Researcher: The target is lysyl-tRNA synthetase from Photobacterium, possibly just one domain: MKLSQLKHWLKSSEGQIPKCVLTSYAGQSDYLMEIEYKHQLAPLKNEQDEMLYFQSIEQVKSLLRPLGITSVVLRIIDPYDEFSPDGQLSTCREDMIISL

The starting nanobody, numbered sequentially, is: QVQLVESGGGPVEAGGSLRLSCAASGRINRNYSLAWFRQAPGKEREFLSVLSLSSGSTSIADSVKGRFTMSRDPAKITVYLQMNGLKPEDTAVYYCAAARFYYNGGDSETLKVFDWGQGTQVTVSS

Folding the sequences together gives this model.
């Protein structure tokens, strides 16, 4: 979903607030935002269809509060879990709700 | 860290073609973009192109649109810059970069580079 599409959708929307998920890898301060649309999570993108990242929760707040979004799910993923060379996987995913 | 190794540079005659390669390794994942830049002596680095590792989408700078194209090998983390119709003003060191686009308030965004390759020299003779 492009940022411009999200803004237009929420400005014309009748008040149903979409679920927003911020994903961060442990040890990093970068956030990827996904928006629930038509029962699927779609990543937020720029006009060139590139993934759009956030450097802080404050940047996320500055975007979402004016659009009427007051909470997000923060999902923290251990980057080591994507591959394990010894075949043992340790998945650490932690979800929490953050008020904006 | 992401390690980036460029290759395929060298001398070429005006009007000729070159294909640059960049092999990425280390702590790279689908959340990165890979970009090409160039720097002529005494000038600032110039953005040329970027490819999303998650979507495969590309963007090309207007200054080289129609002559340069960017692509990737789908089987590995290697990107290419195909350069056609080369001119003497294309003479530069060409750099691969690992980067991301960041929200920068309002409708703005910034491409931030995290890691650079060592560069490969392209020299176009007249």
């Amino acid at each position: 979903m492009k940022l411009s599409q999200l803004k237009h959708w929420l400005k014309s929307s009748e008040g149903q607030i979409p679920k927003c998920v911020l994903t961060s890898y442990a040890g990093q301060s970068d956030y990827l935002m996904e928006i629930e649309y038509k029962h699927q999570l779609a990543p937020l993108k720029n006009e060139q269809d590139e993934m759009l990242y956030f450097q802080s929760i404050e940047q996320v707040k500055s975007l979402l509060r004016p659009l009427g979004i007051t909470s997000v799910v923060l999902r923290i993923i251990d980057p080591y879990d994507e591959f394990s060379p010894d075949g043992q996987l340790s998945t650490c995913r932690e979800d929490m709700i953050i008020s904006l | 860290q992401v390690q980036l190794v460029e290759s395929g540079g060298g001398p070429v005659e005006a009007g000729g073609s070159l294909r640059l390669s960049c092999a990425a390794s280390g702590r790279i994942n689908r959340n990165y973009s890979l970009a090409w830049f160039r720097q002529a002596p005494g000038k600032e680095r110039e953005f040329l192109s970027v490819l999303s590792l998650s979507s495969g989408s590309t963007s090309i700078a207007d200054s080289v649109k129609g002559r340069f194209t960017m692509s990737r090998d789908p089987a590995k983390i290697t990107v290419y810059l195909q350069m056609n119709g080369l001119k003497p003003e294309d003479t530069a060191v060409y750099y691969c970069a690992a980067a991301r686009f960041y929200y920068n308030g309002g409708d703005s965004e910034t491409l931030k580079v995290f890691d650079w390759g060592q560069g490969t020299q392209v020299t176009v003779s007249s």

Modeller: All structures and binding effects here are computed estimates that experiments would have to confirm.

Researcher: The first candidate is S33N, in the binder's CDR1, where serine hydrogen-bonds to target E50. What happens?

Modeller: The score is essentially unchanged, so the starting design remains the incumbent. Asparagine makes no lasting contact, suggesting that this hydrogen bond is dispensable.

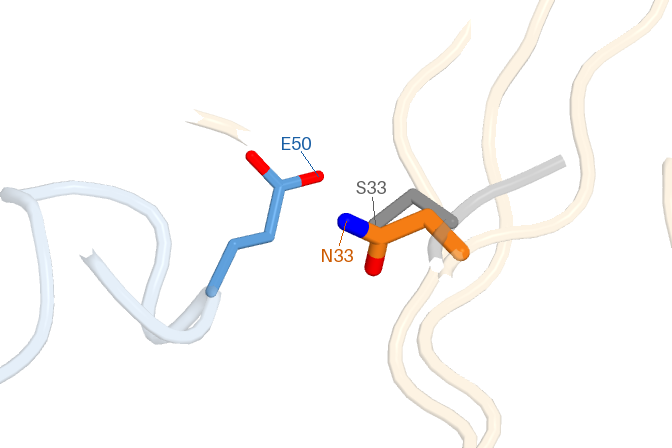
S33N beside target E50, with the old side chain gray, the new one orange and target residues blue. Throughout, dashed lines are the polar contacts of just the one model drawn; some don't hold up in repeat predictions, and the text doesn't count them.

Researcher: What about Y102G in CDR3? The tyrosine hydrogen-bonds to target D30 and lies against D30, Y53, F54 and Q55.

Modeller: That candidate is far inferior by the score, and its placement on the target is uncertain. Glycine removes a broad contact surface and probably loosens the loop.

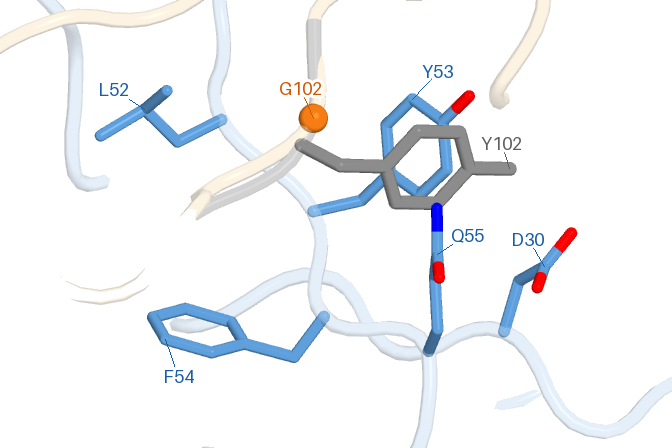
Y102G with target D30, Y53, F54 and Q55.

Researcher: And F101T+Y103V? Both CDR3 residues form backbone hydrogen bonds with target Y53. F101 also rests on target E50, while Y103 contacts target L3, L52, F54 and L63 and has a backbone hydrogen bond to Q59.

Modeller: By the score it is inferior, with no dependable binding geometry. Shorter side chains may leave these surfaces uncovered, but either mutation could be responsible.

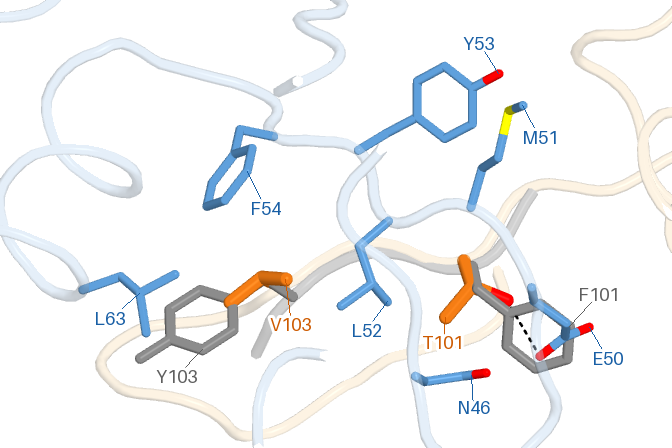
F101T+Y103V with target E50, L52, Y53, F54 and L63.

Researcher: In CDR2, S55 grazes target K45 and D49, and S59 grazes Q48. How does S55G+S59A fare?

Modeller: About level with the incumbent, which stays. Glycine has no persistent contact, alanine rests on target Q48, and binder S57 gains a hydrogen bond to the target's D49 backbone. These peripheral adjustments seem to matter little.

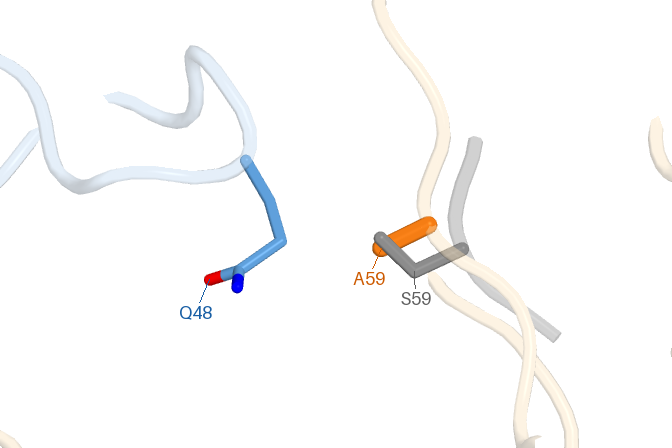
S59A beside target Q48.

Researcher: Does L51M+S55T change anything? Binder L51 only brushes target E50, as S55 does K45 and D49.

Modeller: The score hardly moves. Methionine also just brushes E50, and threonine leans on target M51, apparently too small a gain to register.

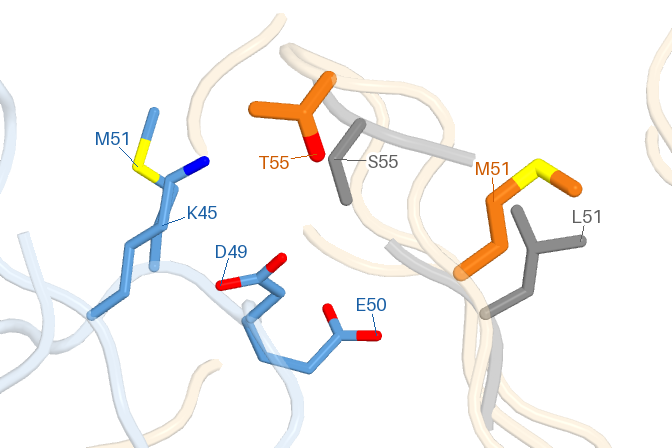
L51M+S55T with target K45, D49, E50 and M51.

Researcher: Take Y102D, replacing the ring that spans target D30, Y53, F54 and Q55.

Modeller: It is inferior by the score and cannot be placed reliably. Aspartate lacks the ring's surface and would probably bring negative charge near target D30.

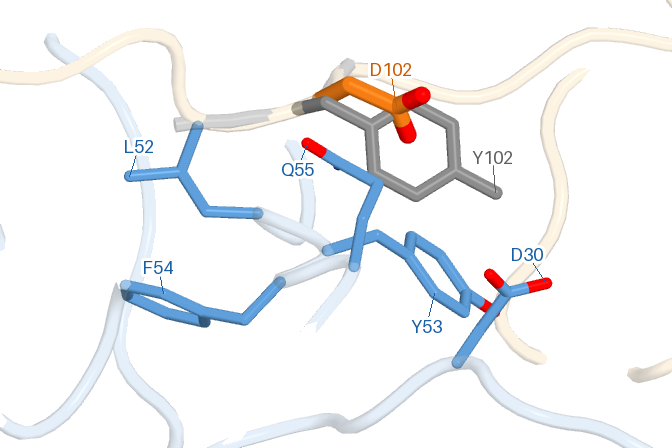
Y102D with target D30, Y53, F54 and Q55.

Researcher: How about S33N+R100K? S33 bonds to target E50, while R100 in CDR3 forms a salt bridge with target D30 and lies against Y53.

Modeller: This one is superior by the score and becomes the incumbent. N33 has no stable partner, and lysine keeps both arginine contacts. Binder Y103 adds contact with target Q59, and binder E109 with target L52. Since S33N alone was neutral, R100K is the likelier cause, perhaps because a slimmer side chain lets CDR3 settle.

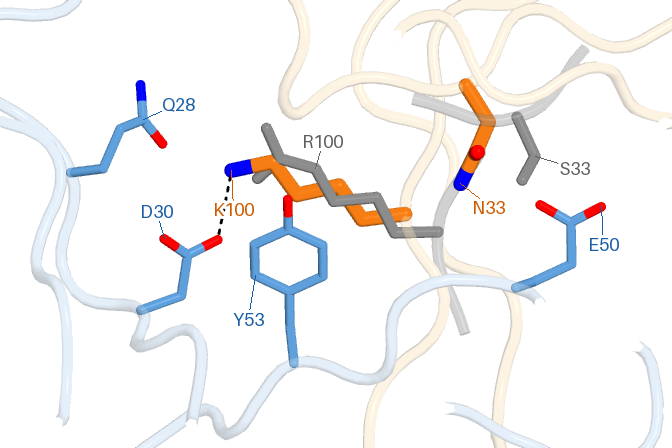
S33N+R100K with target D30, E50 and Y53.

Researcher: On that background, consider Y32N+Y102R. Y32 in CDR1 has no regular partner, while Y102 covers target D30 and Y53 through Q55.

Modeller: The pair is inferior by the score. N32 hydrogen-bonds to target Y53, and binder N31 gains target L32 and M51, but R102 contacts only Q55. The lost ring coverage plausibly outweighs those additions.

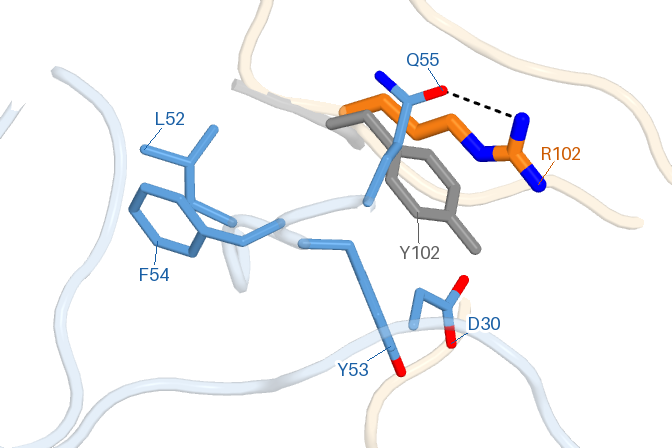
Y102R with target D30, Y53, F54 and Q55.

Researcher: What of S57N+Y103R? S57 skims target D49, and Y103 sits against target L3, L52, F54, Q59 and L63.

Modeller: It comes out far inferior by the score. N57 bonds to the target's Q48 backbone. R103 keeps the Y53 backbone pairing but otherwise rests on only L3 and F54. Its charge approaches target K7, whose salt bridge with binder D107 disappears. A cation seems ill suited to this hydrophobic patch beside a lysine.

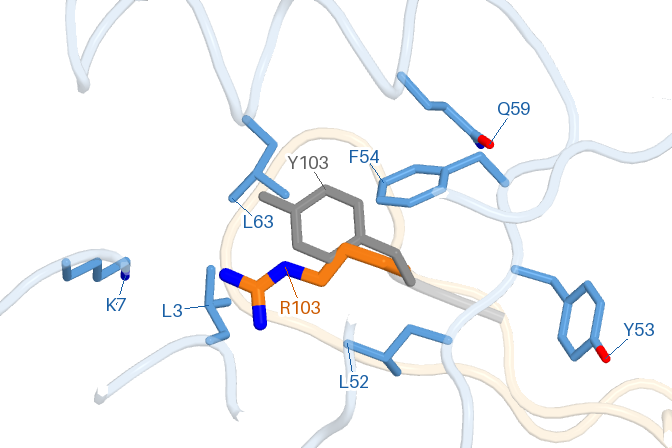
Y103R with target L3, K7, L52, F54 and L63.

Researcher: Y102L+Y103Q replaces both tyrosines, one by target D30 and the other on the leucine patch. The result?

Modeller: Far inferior by the score, with no trustworthy placement. Leucine cannot hydrogen-bond to D30, and glutamine offers the leucines little nonpolar surface; either could contribute.

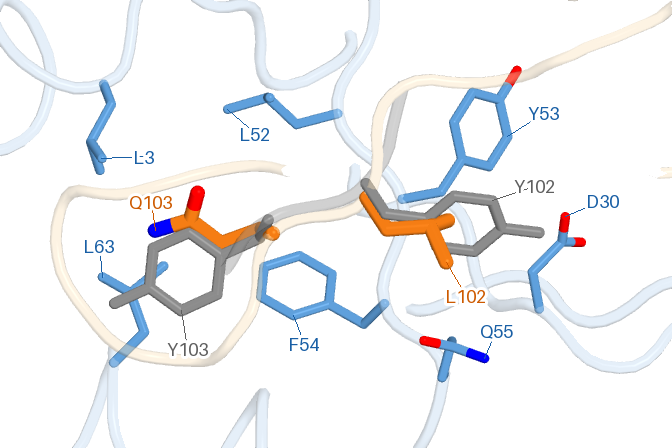
Y102L+Y103Q with target L3, D30, F54 and L63.

Researcher: And F101L+E109H in CDR3? F101 lies on target E50, and E109 on target N46 and L52.

Modeller: By the score, this is far inferior to the incumbent. The binder's position is uncertain, so contacts cannot explain the drop or apportion it between the mutations.

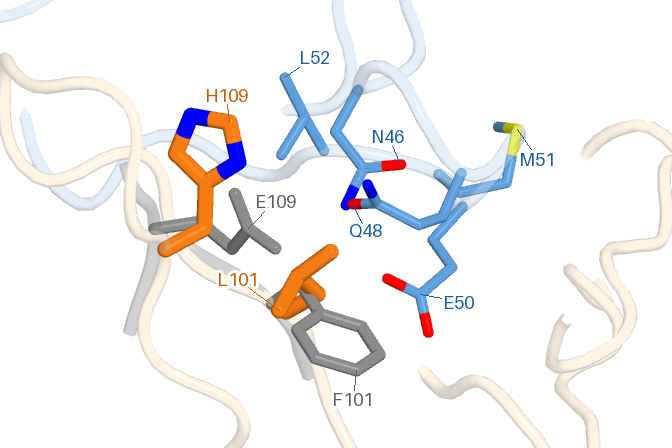
F101L+E109H with target N46, E50 and L52.

Researcher: Next comes R30D+F114H. Binder R30 in CDR1 touches target E82 and F83, while F114 in CDR3 has no consistent contact.

Modeller: The candidate is superior by the score, and both mutations carry forward. Neither new residue steadily touches the target, and binder E109 loses target L52, so the contacts do not explain the gain.

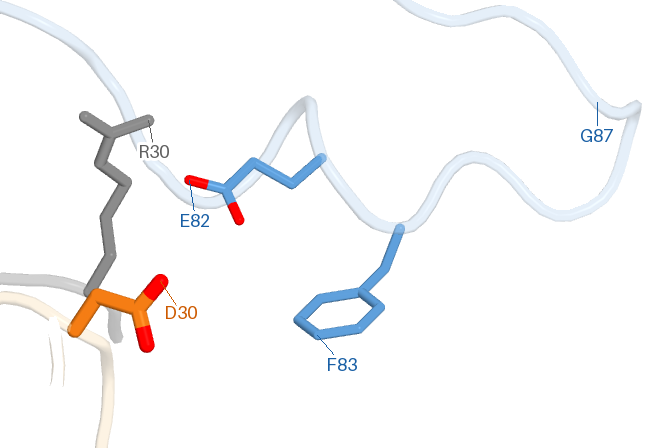
R30D with target E82, F83 and G87.

Researcher: How does K100V+D107Y do? K100 now bonds to target Q28, bridges to D30 and rests on Y53, while D107 pairs with target K7.

Modeller: It is far inferior by the score, without a reliable docked arrangement. Neither replacement can form a salt bridge, a likely cause, though the two losses cannot be separated.

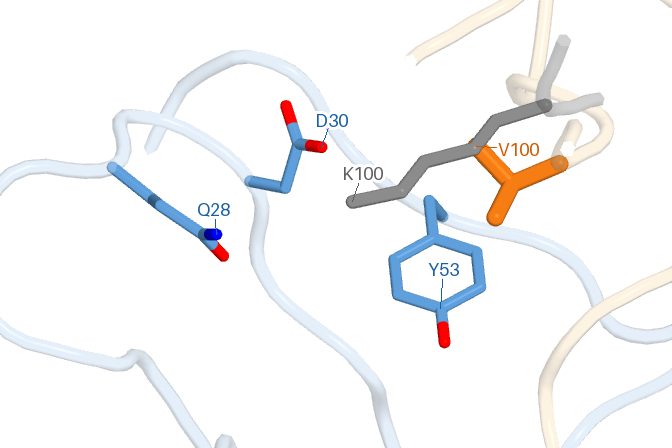
K100V with target Q28, D30 and Y53.

Researcher: What if Y102I replaces the tyrosine contacting target D30, Y53, F54 and Q55?

Modeller: Isoleucine is inferior by the score. It keeps Y53 and Q55 but loses F54 and D30, although binder K100 packs more against D30. Hydrophobicity alone apparently cannot replace tyrosine's reach and hydroxyl.

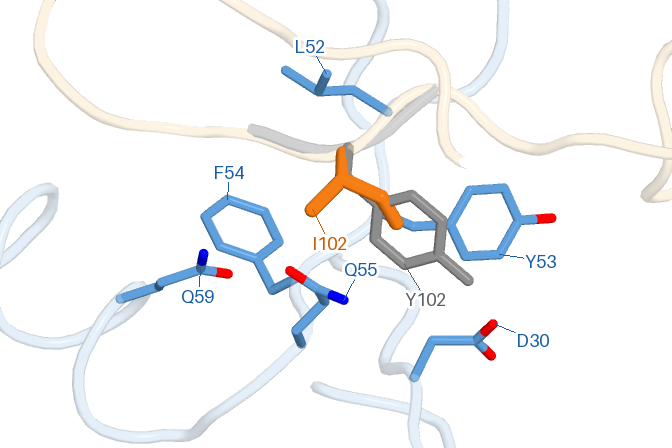
Y102I with target D30, Y53, F54 and Q55.

Researcher: Consider F101R, where phenylalanine lies against target E50 and pairs with the Y53 backbone.

Modeller: That is far superior by the score and becomes the incumbent. Arginine preserves the backbone pairing and forms a salt bridge with E50, probably a better match for a carboxylate than a nonpolar ring. Binder N33 now hydrogen-bonds to E50 too, and binder N31 trades a hydrogen bond to target Y53 for contact with L32 and M51.

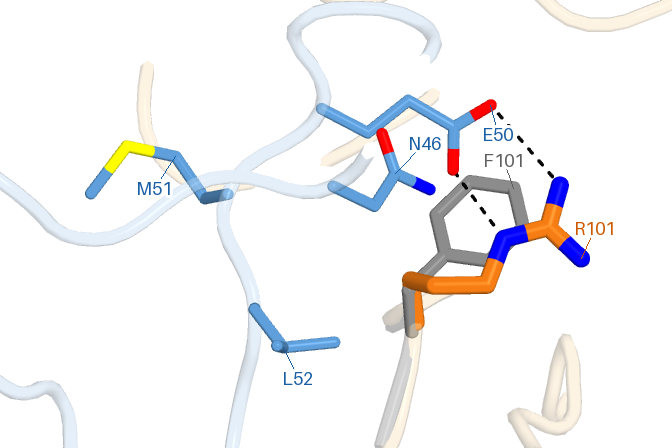
F101R with target N46, E50, M51 and L52.

Researcher: What about S52D in CDR2? Serine bonds to the target's D49 backbone and touches E50.

Modeller: By the score it is inferior. Aspartate still touches E50 but bonds to the target's M51 backbone instead. Binder N31 regains its Y53 bond while losing target L32 and M51, and N33 stops packing against E50. Negative charge beside the acidic D49 and E50 is probably unfavorable.

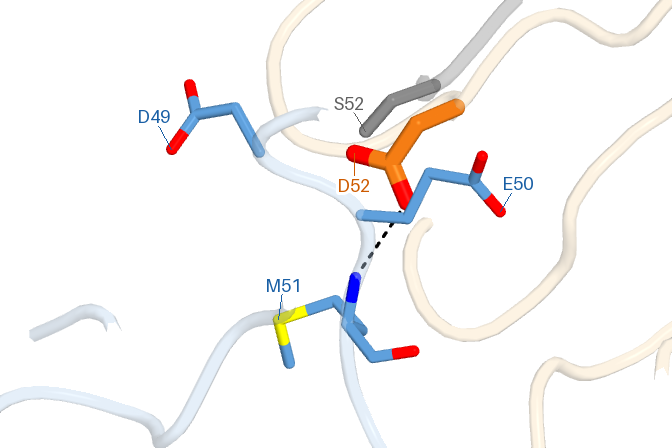
S52D with target D49, E50 and M51.

Researcher: And K100R+R101Y? Those residues form salt bridges with target D30 and E50, respectively.

Modeller: The combination is far inferior by the score. R100 keeps the D30 bridge, but tyrosine merely rests on E50. Binder N33 loses its E50 bond, and N31 rearranges around target Y53. The missing salt bridge is a likely cause, though reverting position 100 may contribute.

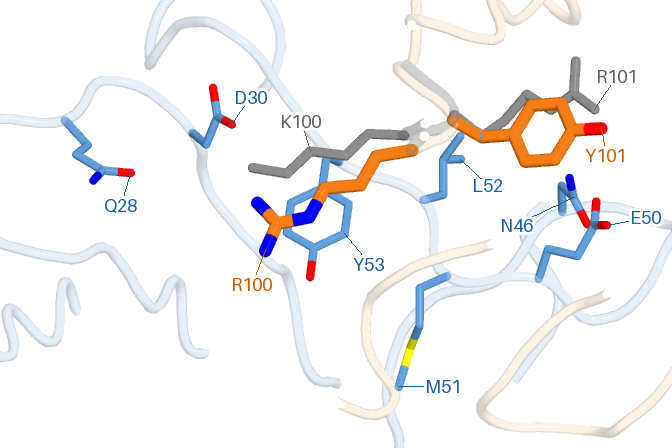
K100R+R101Y with target D30, E50 and Y53.

Researcher: How does R101I alone compare, given arginine's bridge to target E50 and backbone pairing with Y53?

Modeller: It is far inferior by the score. Isoleucine keeps the pairing and touches E50 without a bridge, while binder N33 loses E50 and N31 loses target M51. That points to arginine's charged group as the valuable feature.

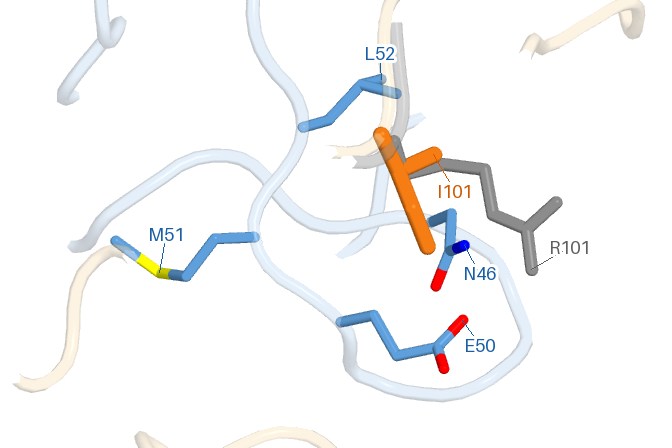
R101I with target N46, E50, M51 and L52.

Researcher: What happens with S55R+Y103K? S55 now touches target D49 and bonds to its backbone, while Y103 covers target L3, L52, F54 and L63.

Modeller: This candidate is far inferior by the score, and its placement is unreliable. Lysine may suit the hydrophobic patch as poorly as arginine seemed to, but S55R could also contribute.

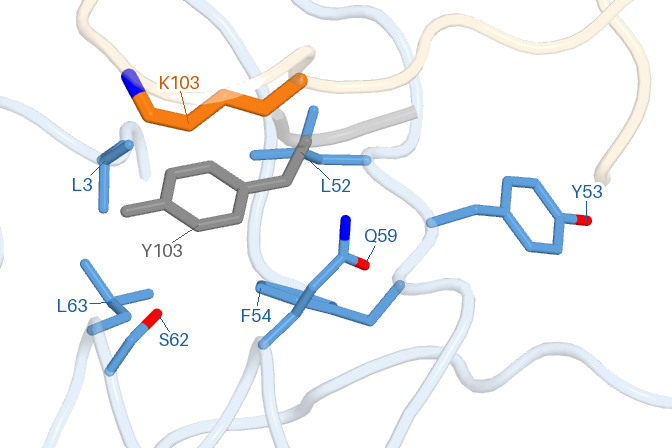
Y103K, laid onto the earlier design's pose, with target L3, L52, F54 and L63.

Researcher: Which design is best overall?

Modeller: The one carrying R30D+S33N+R100K+F101R+F114H, which is far superior to the start by the score and has a confidently predicted interface: QVQLVESGGGPVEAGGSLRLSCAASGRINDNYNLAWFRQAPGKEREFLSVLSLSSGSTSIADSVKGRFTMSRDPAKITVYLQMNGLKPEDTAVYYCAAAKRYYNGGDSETLKVHDWGQGTQVTVSS

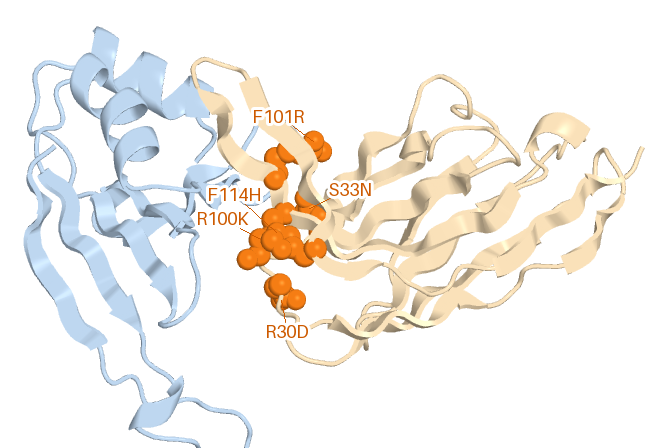
The final complex, with the target pale blue, the binder pale orange and side chains differing from the start as orange spheres.

Researcher: So what does this target want from a binder?

Modeller: The predictions favor a CDR3 that pairs its backbone with target Y53 through positions 101 and 103. They favor lysine at 100 facing target D30 and arginine at 101 facing target E50. Tyrosine is preferred at 102, reaching target D30 and Y53 through Q55, and at 103, covering target L3, L52, F54 and L63. Binder D107 pairs with target K7, and E109 bonds to target N46, although the evidence for 103, 107 and 109 comes only from paired mutations.

Around that core, small neutral polar residues at binder 31, 33, 52, 55 and 57 supply hydrogen bonds, with some latitude at 33 and 55. The predictions argue against replacing either tyrosine, giving up the salt bridges, or placing like charges together, whether an acid at binder 52 beside target E50 or a cation at binder 103 near target K7.